# Tuning an antibody interface against ribosomal protein uL3c

The target is large ribosomal subunit protein uL3c (RPL3) from Bigelowiella natans: AAAARASSSALVALPGGRMIEVPHMTKDYRDVKVCSRQRKWEIREHMRDPIKMGLMGTKAGMTTYYDDEGIAHPVTVIALEAGNVVTQVKTKETDGYDAVQLAYKETRDRTIPWPERQHLRKHGNVKAMKHLKEFKIADVSEFTPGQQLKAEELFEVGDLVDVSGTSSGKGFQGSIRRWGMKRGPMSHGSKSHRQHGSIGCSATPSRVYKGLKMAGRMGNERKTVKKLPVMMVNDEEKYIVVRGSVPGKKGTIVELRPTKIVGKHC

The starting antibody Fv, with VH and VL each numbered sequentially: VH: QVQLVQSGAEVKKPGASVKVSCKASGYTFTDYYMHWVRQAPGQGLEWMGYINPSGGYTRYNEKFKGKATMTSDTSASTAYMELSSLRSDDTAVYYCARGDLYEGYFDYWGQGTTVTVSS VL: DIVMTQSPSTLSASVGDRVTITCKASQSIDSYVAWYQQKPGKAPKLLISDASSLQSGVPSRFSGSGSGTEFTLTISSLQPDDFATYFCQQYDETPYTFGQGTKLEIK

Predicted structure:
Amino acid sequence: AAAARASSSALVALPGGRMIEVPHMTKDYRDVKVCSRQRKWEIREHMRDPIKMGLMGTKAGMTTYYDDEGIAHPVTVIALEAGNVVTQVKTKETDGYDAVQLAYKETRDRTIPWPERQHLRKHGNVKAMKHLKEFKIADVSEFTPGQQLKAEELFEVGDLVDVSGTSSGKGFQGSIRRWGMKRGPMSHGSKSHRQHGSIGCSATPSRVYKGLKMAGRMGNERKTVKKLPVMMVNDEEKYIVVRGSVPGKKGTIVELRPTKIVGKHC
Amino acid sequence: QVQLVQSGAEVKKPGASVKVSCKASGYTFTDYYMHWVRQAPGQGLEWMGYINPSGGYTRYNEKFKGKATMTSDTSASTAYMELSSLRSDDTAVYYCARGDLYEGYFDYWGQGTTVTVSS
Amino acid sequence: DIVMTQSPSTLSASVGDRVTITCKASQSIDSYVAWYQQKPGKAPKLLISDASSLQSGVPSRFSGSGSGTEFTLTISSLQPDDFATYFCQQYDETPYTFGQGTKLEIK
Repeated sequence: AAAARASSSALVALPGGRMIEVPHMTKDYRDVKVCSRQRKWEIREHMRDPIKMGLMGTKAGMTTYYDDEGIAHPVTVIALEAGNVVTQVKTKETDGYDAVQLAYKETRDRTIPWPERQHLRKHGNVKAMKHLKEFKIADVSEFTPGQQLKAEELFEVGDLVDVSGTSSGKGFQGSIRRWGMKRGPMSHGSKSHRQHGSIGCSATPSRVYKGLKMAGRMGNERKTVKKLPVMMVNDEEKYIVVRGSVPGKKGTIVELRPTKIVGKHC
Repeated sequence: QVQLVQSGAEVKKPGASVKVSCKASGYTFTDYYMHWVRQAPGQGLEWMGYINPSGGYTRYNEKFKGKATMTSDTSASTAYMELSSLRSDDTAVYYCARGDLYEGYFDYWGQGTTVTVSS
Repeated sequence: DIVMTQSPSTLSASVGDRVTITCKASQSIDSYVAWYQQKPGKAPKLLISDASSLQSGVPSRFSGSGSGTEFTLTISSLQPDDFATYFCQQYDETPYTFGQGTKLEIK
């Protein structure tokens, strides 16, 4: 019964004899999905919604959450460690754009440099924090330096959030996949420092830079998983639960932002 | 000239709540963190947590999480600590103490508020 | 949690004596140590911060030393007003913790 969805692709020979797989085109293209005028309008209206404030958290792990109807959901628990304190509030009048800087995860004073400590003192008299992140939002008027943000005031169960974090590293394989997409790419990159030696030196498209075989790891990049429903918010016990998975391994610092983009097509 | 004046002694029954106040004078209230320290009868000192009056950020000793709630009123230059679900082992003297900026030591202390929990 | 262990628990001494109270931390805390004096029925009074910095208004007979894991409070010549309980406190990381106290009694 599952075989009914078998691909109808065809093989095509290129000059030189290479074969590639091309999806079989049907003579009847009435099923081509066309984004309706109303749907395009709805997406544009949502894109105009004001950008709202988010939070930082720490991936605590995954588990099963049972909703009020008893249905099981795979979920990720995001801990709210000490922090989520507003520091610098930027406005168009003072800085040319509206943003709120958030400090997260308290640390010992000695672990951050004196200039950063003075920055925190100046902006809300905030204790030393491991992470500072700026959130560009539409309206900063409700935020005051030193203010602690509460997740229950920012998010409700059922809200969609985008969760950003650093993906887990893949070591050498990660480097190969990354550089395979850009085969020799960085050799023409910047200042074209031909540190890059040998791999396929002659046949690659342009690119490169220093340390190709030592550079960049697959998976040590910022990634955003979009449109995750908030399943539970608890400021008392300091966690948020979202449906699905988030970037990184247990312990990864993540940023939760209200979802801006809801449409898939058009 | 810096002075921290706490509310008076309280006697409560198990299960009740108490809110201790600490009024500051002689300095700019929002420039310093306010800490709370308890001392059970005949015992040493235990740090309970702090509040940053500028914005209300709090940090609690895990031992007292859920037991204590710290707040402040900047217009009255007053810090508050509420203890909930009181038990007999919550009987102690509770001090407010001003902390130096970025430092966790306490240069000025309130006179202490005795909270007694008995049936 | 960083444990602060004071010794001795009780110390008997006479006016004019030199006394030393020791505080040991369960891990290195650099110089983030404060010392307090507490008299019965009164709030603690800060004597020393940063292991050795004497607070304004505290008599010069009080001194502190140490770094890392061992710290001392020294009173060079005891006065009648010095009979009290003394506490060390670490403030390197939360939760901030105190030693159990040293009661200094008149001999």

All structures and effects on binding here are computed, so treat them as plausible predictions rather than measurements.

## CDR-H2 and target E106

Let's start with VH R59K, VH G99S and VL T94S: together they are predicted to hurt binding badly. In the starting design, our first baseline, VH R59 rests against target A82 and forms a salt bridge with target E106. VL T94 grazes that same glutamate, while VH G99 has no stable partner. The variant cannot be placed reliably on the target, so the contacts single out no edit.

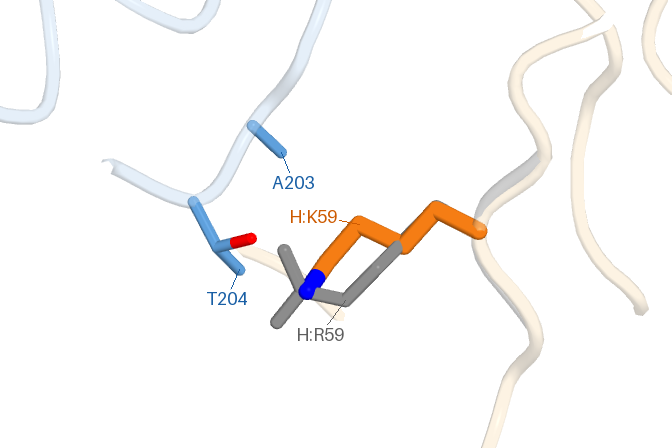
VH R59K near target A203 and T204, with the old binder overlaid on the new pose, the old side chain gray, the new one orange and target residues blue. Each close-up shows one of several predicted models, with close polar atoms joined by dashes; the text counts only contacts that most of the models share.

The binder with VH T58E and VH R59K should bind more tightly than the baseline. The lysine keeps the salt bridge to target E106 but leaves target A82, and VH position 58 loses its backbone hydrogen bond to target Q148. Elsewhere, VH Y102 gains packing against target A128, which may help offset those losses. Both edits enter the baseline.

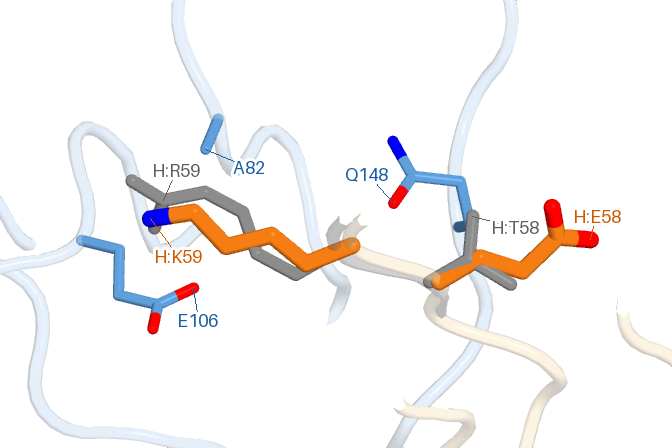
VH R59K and VH T58E with target A82, E106 and Q148.

## The tyrosines and CDR-L3

If VH Y57L and VL E93Y were made, predicted binding would be severely compromised. In the baseline, VH Y57 lies against target V85 and M129 and hydrogen-bonds to target E106, while VL E93 leans on target R108. No dependable pose emerges for the variant. Leucine lacks tyrosine's ring and hydroxyl, and the VL edit removes a negative charge beside an arginine, so either could be responsible.

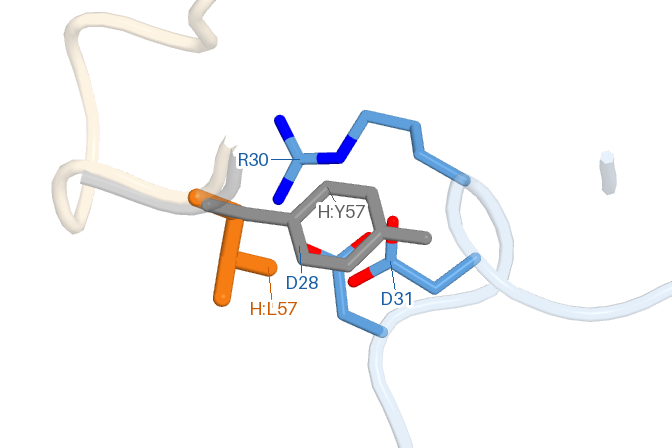
VH Y57L near target D28, R30 and D31, with the old binder overlaid on the new pose.

Taken as a pair, VH N52H and VH Y102W appear to strongly disfavor modelled binding. Both original residues hydrogen-bond to the target's backbone: VH N52 at target G124 and N125, and VH Y102 at target R117 and V126. Such bonds need precise geometry that larger side chains may upset, but the new pose is too uncertain to confirm this.

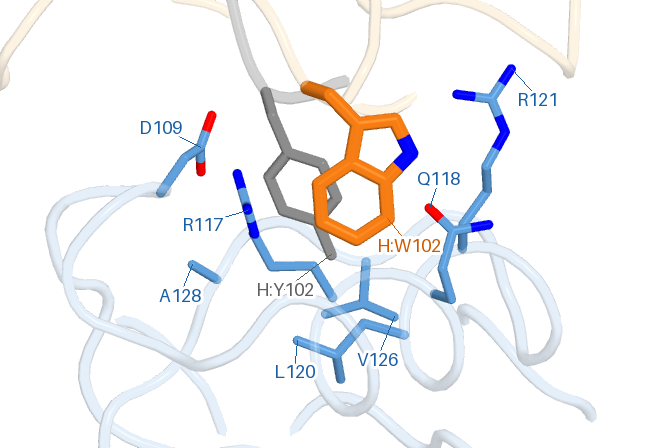
VH Y102W with target D109, R117, Q118, L120, R121, V126 and A128.

If the binder undergoes VH E58T, VH E103W and VL T94S, its complex is expected to form far less readily. The replaced residues only brush target Q148, D109 and E106, respectively, and the variant has no trustworthy pose. Tryptophan's bulk may play a part, but such faint contacts explain little.

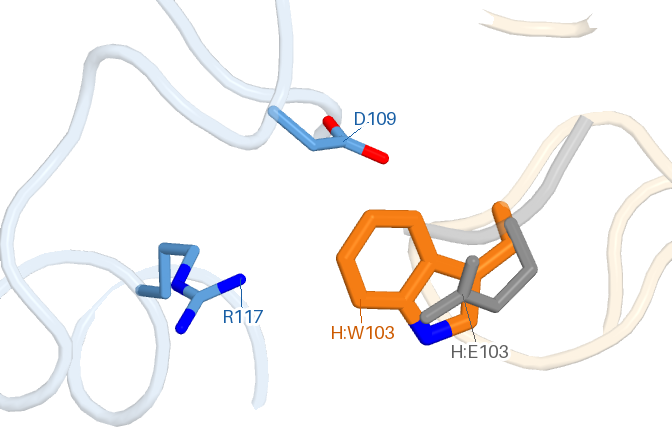
VH E103W with target D109 and R117.

Next comes VL T94S alone: predicted binding probably worsens. Threonine just reaches target E106, whereas serine, a methyl group smaller, keeps no consistent contact. That small difference is weak evidence for a cause, and the baseline keeps its threonine.

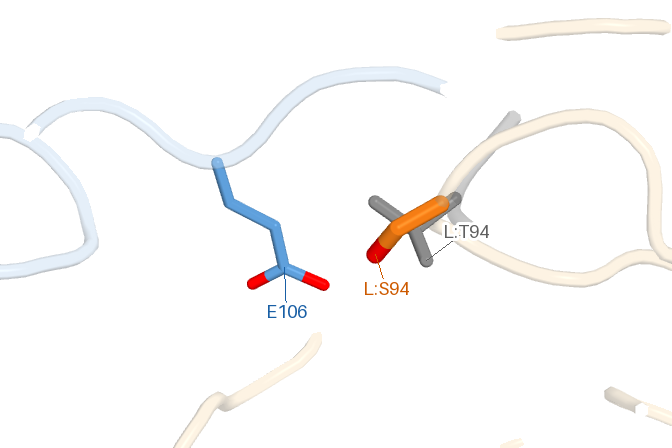
VL T94S with target E106.

## The VH loops around target D109, R121 and G124

Let's talk about VH S54T and VH D100E, which greatly help predicted binding. VH S54 only skims target G124, P145 and G146, but threonine settles against target G124. Glycine leaves its backbone exposed, which may suit an extra methyl group. VH E100 preserves the salt bridge to target R121, perhaps at a more comfortable reach. The edits share the credit, and both join the baseline.

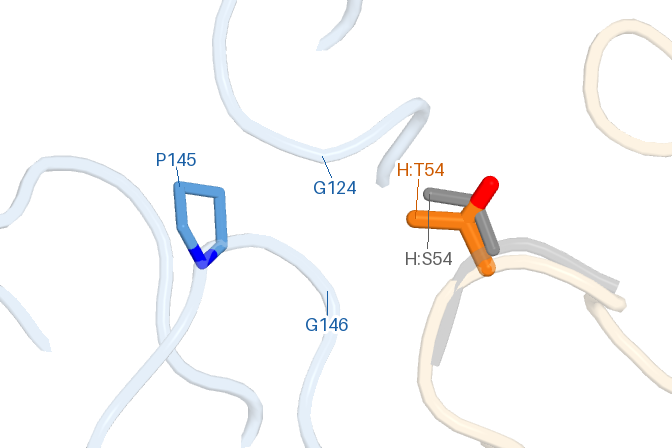
VH S54T with target G124, P145 and G146.

The binder with VH E100D, VH Y102W and VL T94S is expected to bind less tightly than this new baseline. Aspartate still pairs with target R121, while VL S94 slips away from target E106. Tryptophan retains most of the tyrosine's packing but loses target K127 and the hydrogen bonds to the backbone of target R117 and V126. Those bonds are a plausible cost, although the other edits may contribute.

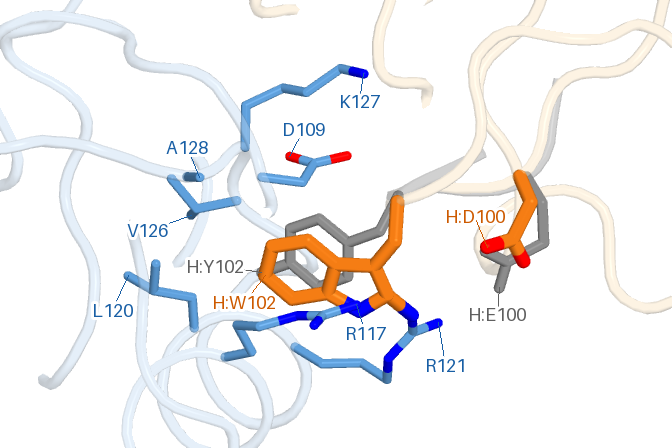
VH Y102W and VH E100D with target D109, R117, L120, R121, V126, K127 and A128.

If VH E103S alone were made, computed binding would suffer greatly. The glutamate makes only glancing contact with target D109, yet the serine variant finds no convincing pose. The contacts do not explain a drop this large.

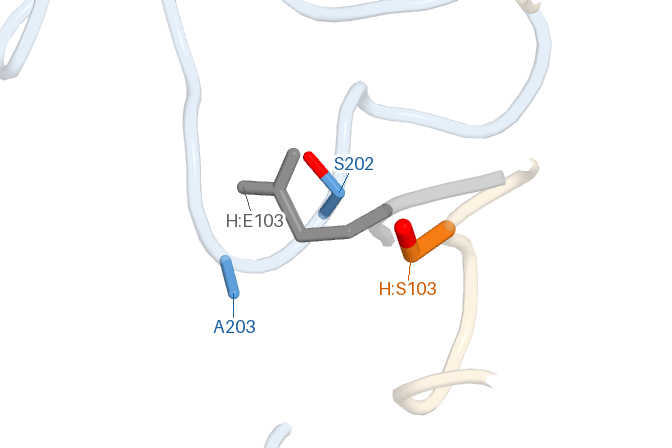
VH E103S near target S202 and A203, with the old binder overlaid on the new pose.

Taken together, VH Y102W, VH E103S and VL T94S appear to disfavor predicted binding. Tryptophan stays against target D109, R117 and R121, but loses target K127 and A128 and again lacks the backbone hydrogen bonds. VH S103 brushes target D109 and K127, and VL S94 loses touch with target E106. The repeated pattern suggests that a larger ring cannot replace the tyrosine's polar contacts. The baseline stands.

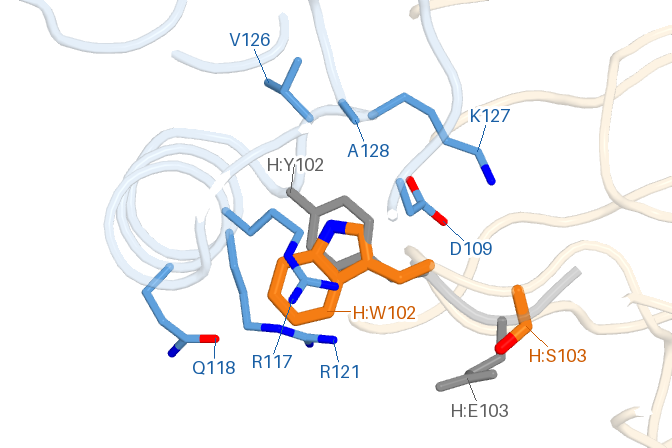
VH Y102W and VH E103S with target D109, R117, Q118, R121, V126, K127 and A128.

## The VH framework and the rim

If the binder undergoes VH K59R and VH K65R, its complex is predicted to form about as readily, so neither edit is kept here. VH R59 maintains the salt bridge to target E106 and shifts its packing to target A82. VH K65 only grazes target E236 and K238, whereas arginine hydrogen-bonds to the backbone of target E236 and pairs with target E237.

New salt bridges also link VH E58 to target K150 and VH E62 to target R18. However, VH R65 presses against the like-charged target R18, and VH Y102 loses its packing against target R121. The gains and costs may simply cancel.

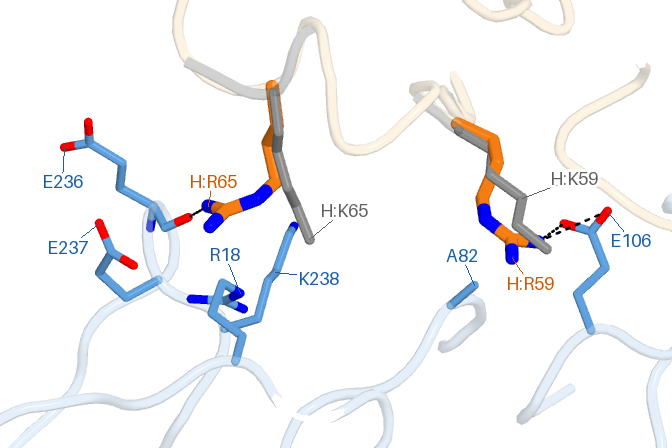
VH K65R and VH K59R with target R18, A82, E106, E236, E237 and K238.

Now consider VH K65R, VH E103S and VL S28D: predicted binding improves slightly. VH R65 lightly touches target E236 and E237, and VH K59 gains packing against target A82. As before, VH position 103 skims target D109 and VL position 28 skims target R110. Better charge matching may help, but no edit can claim the gain, least of all the serine that fares so poorly alone. All three enter the baseline.

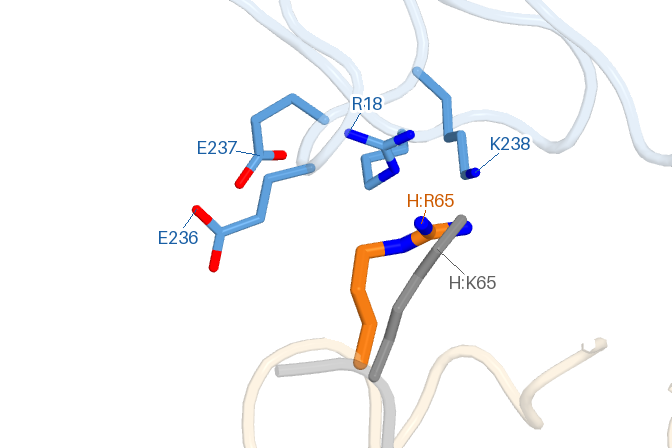
VH K65R with target R18, E236, E237 and K238.

Let's turn to VH D31E and VL T94S, which leave modelled binding about the same. VH position 31 hydrogen-bonds to target N125 through its own backbone, which may be why a longer side chain is tolerated. This time VL S94 keeps the faint contact with target E106. Neither edit is carried forward.

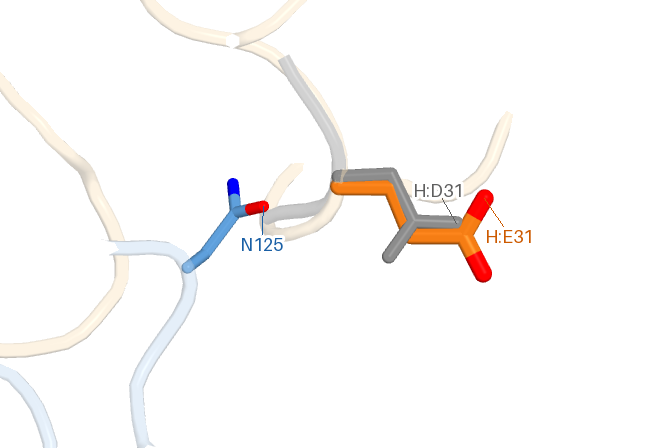
VH D31E with target N125.

The binder with VH R65K, VL D28S and VL T94S is predicted, with some doubt, to bind less tightly than the baseline. VH K65 trades light contact with target E236 and E237 for a place near the positive target R18. VL S28 still grazes target R110 but offers no opposite charge, and VL S94 loses target E106. Poorer electrostatics could be the reason, and the baseline stays.

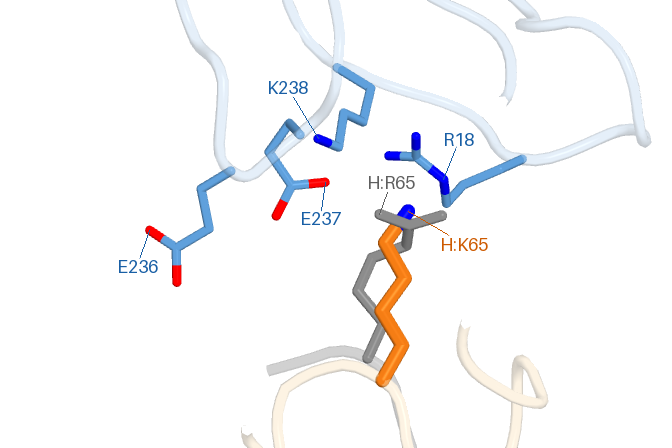
VH R65K with target R18, E236, E237 and K238.

## What this target wants from a binder

The best design carries VH S54T, T58E, R59K, K65R, D100E and E103S, plus VL S28D. It has a confidently modelled interface and is predicted to bind far better than the starting antibody.

Its sequence: VH: QVQLVQSGAEVKKPGASVKVSCKASGYTFTDYYMHWVRQAPGQGLEWMGYINPTGGYEKYNEKFRGKATMTSDTSASTAYMELSSLRSDDTAVYYCARGELYSGYFDYWGQGTTVTVSS VL: DIVMTQSPSTLSASVGDRVTITCKASQDIDSYVAWYQQKPGKAPKLLISDASSLQSGVPSRFSGSGSGTEFTLTISSLQPDDFATYFCQQYDETPYTFGQGTKLEIK

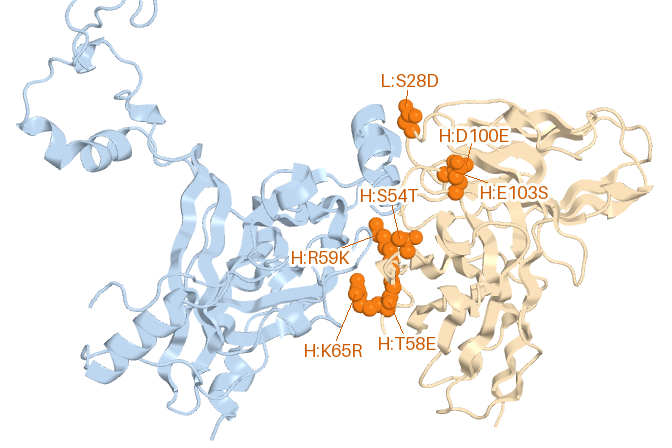
The final complex, with the target pale blue, the binder pale orange and side chains that differ from the start as orange spheres.

The predictions favor a binder that grips the target's backbone from G124 to K127. VH Y33, N52 and Y102 supply hydrogen bonds there, with VH T54 and L101 packing alongside. The largest gain comes from combining threonine at VH 54 with glutamate at VH 100, opposite target R121.

Around this core, they favor complementary chemistry. Target E106 takes a positive side chain at VH 59 and hydrogen bonds from VH Y50 and Y57, the latter also covering target V85 and M129. Acidic VL D30, D92 and E93 face target R108 and R110. Arginine at VH 65 and aspartate at VL 28 may add a little at the rim.

The predictions argue against tryptophan at VH 102 or 103, histidine at VH 52, leucine at VH 57, serine at VH 99 and tyrosine at VL 93, though each appears only alongside other edits. Threonine looks safer than serine at VL 94. Serine at VH 103 is favored only together with VH R65 and VL D28, and is best avoided as a lone edit.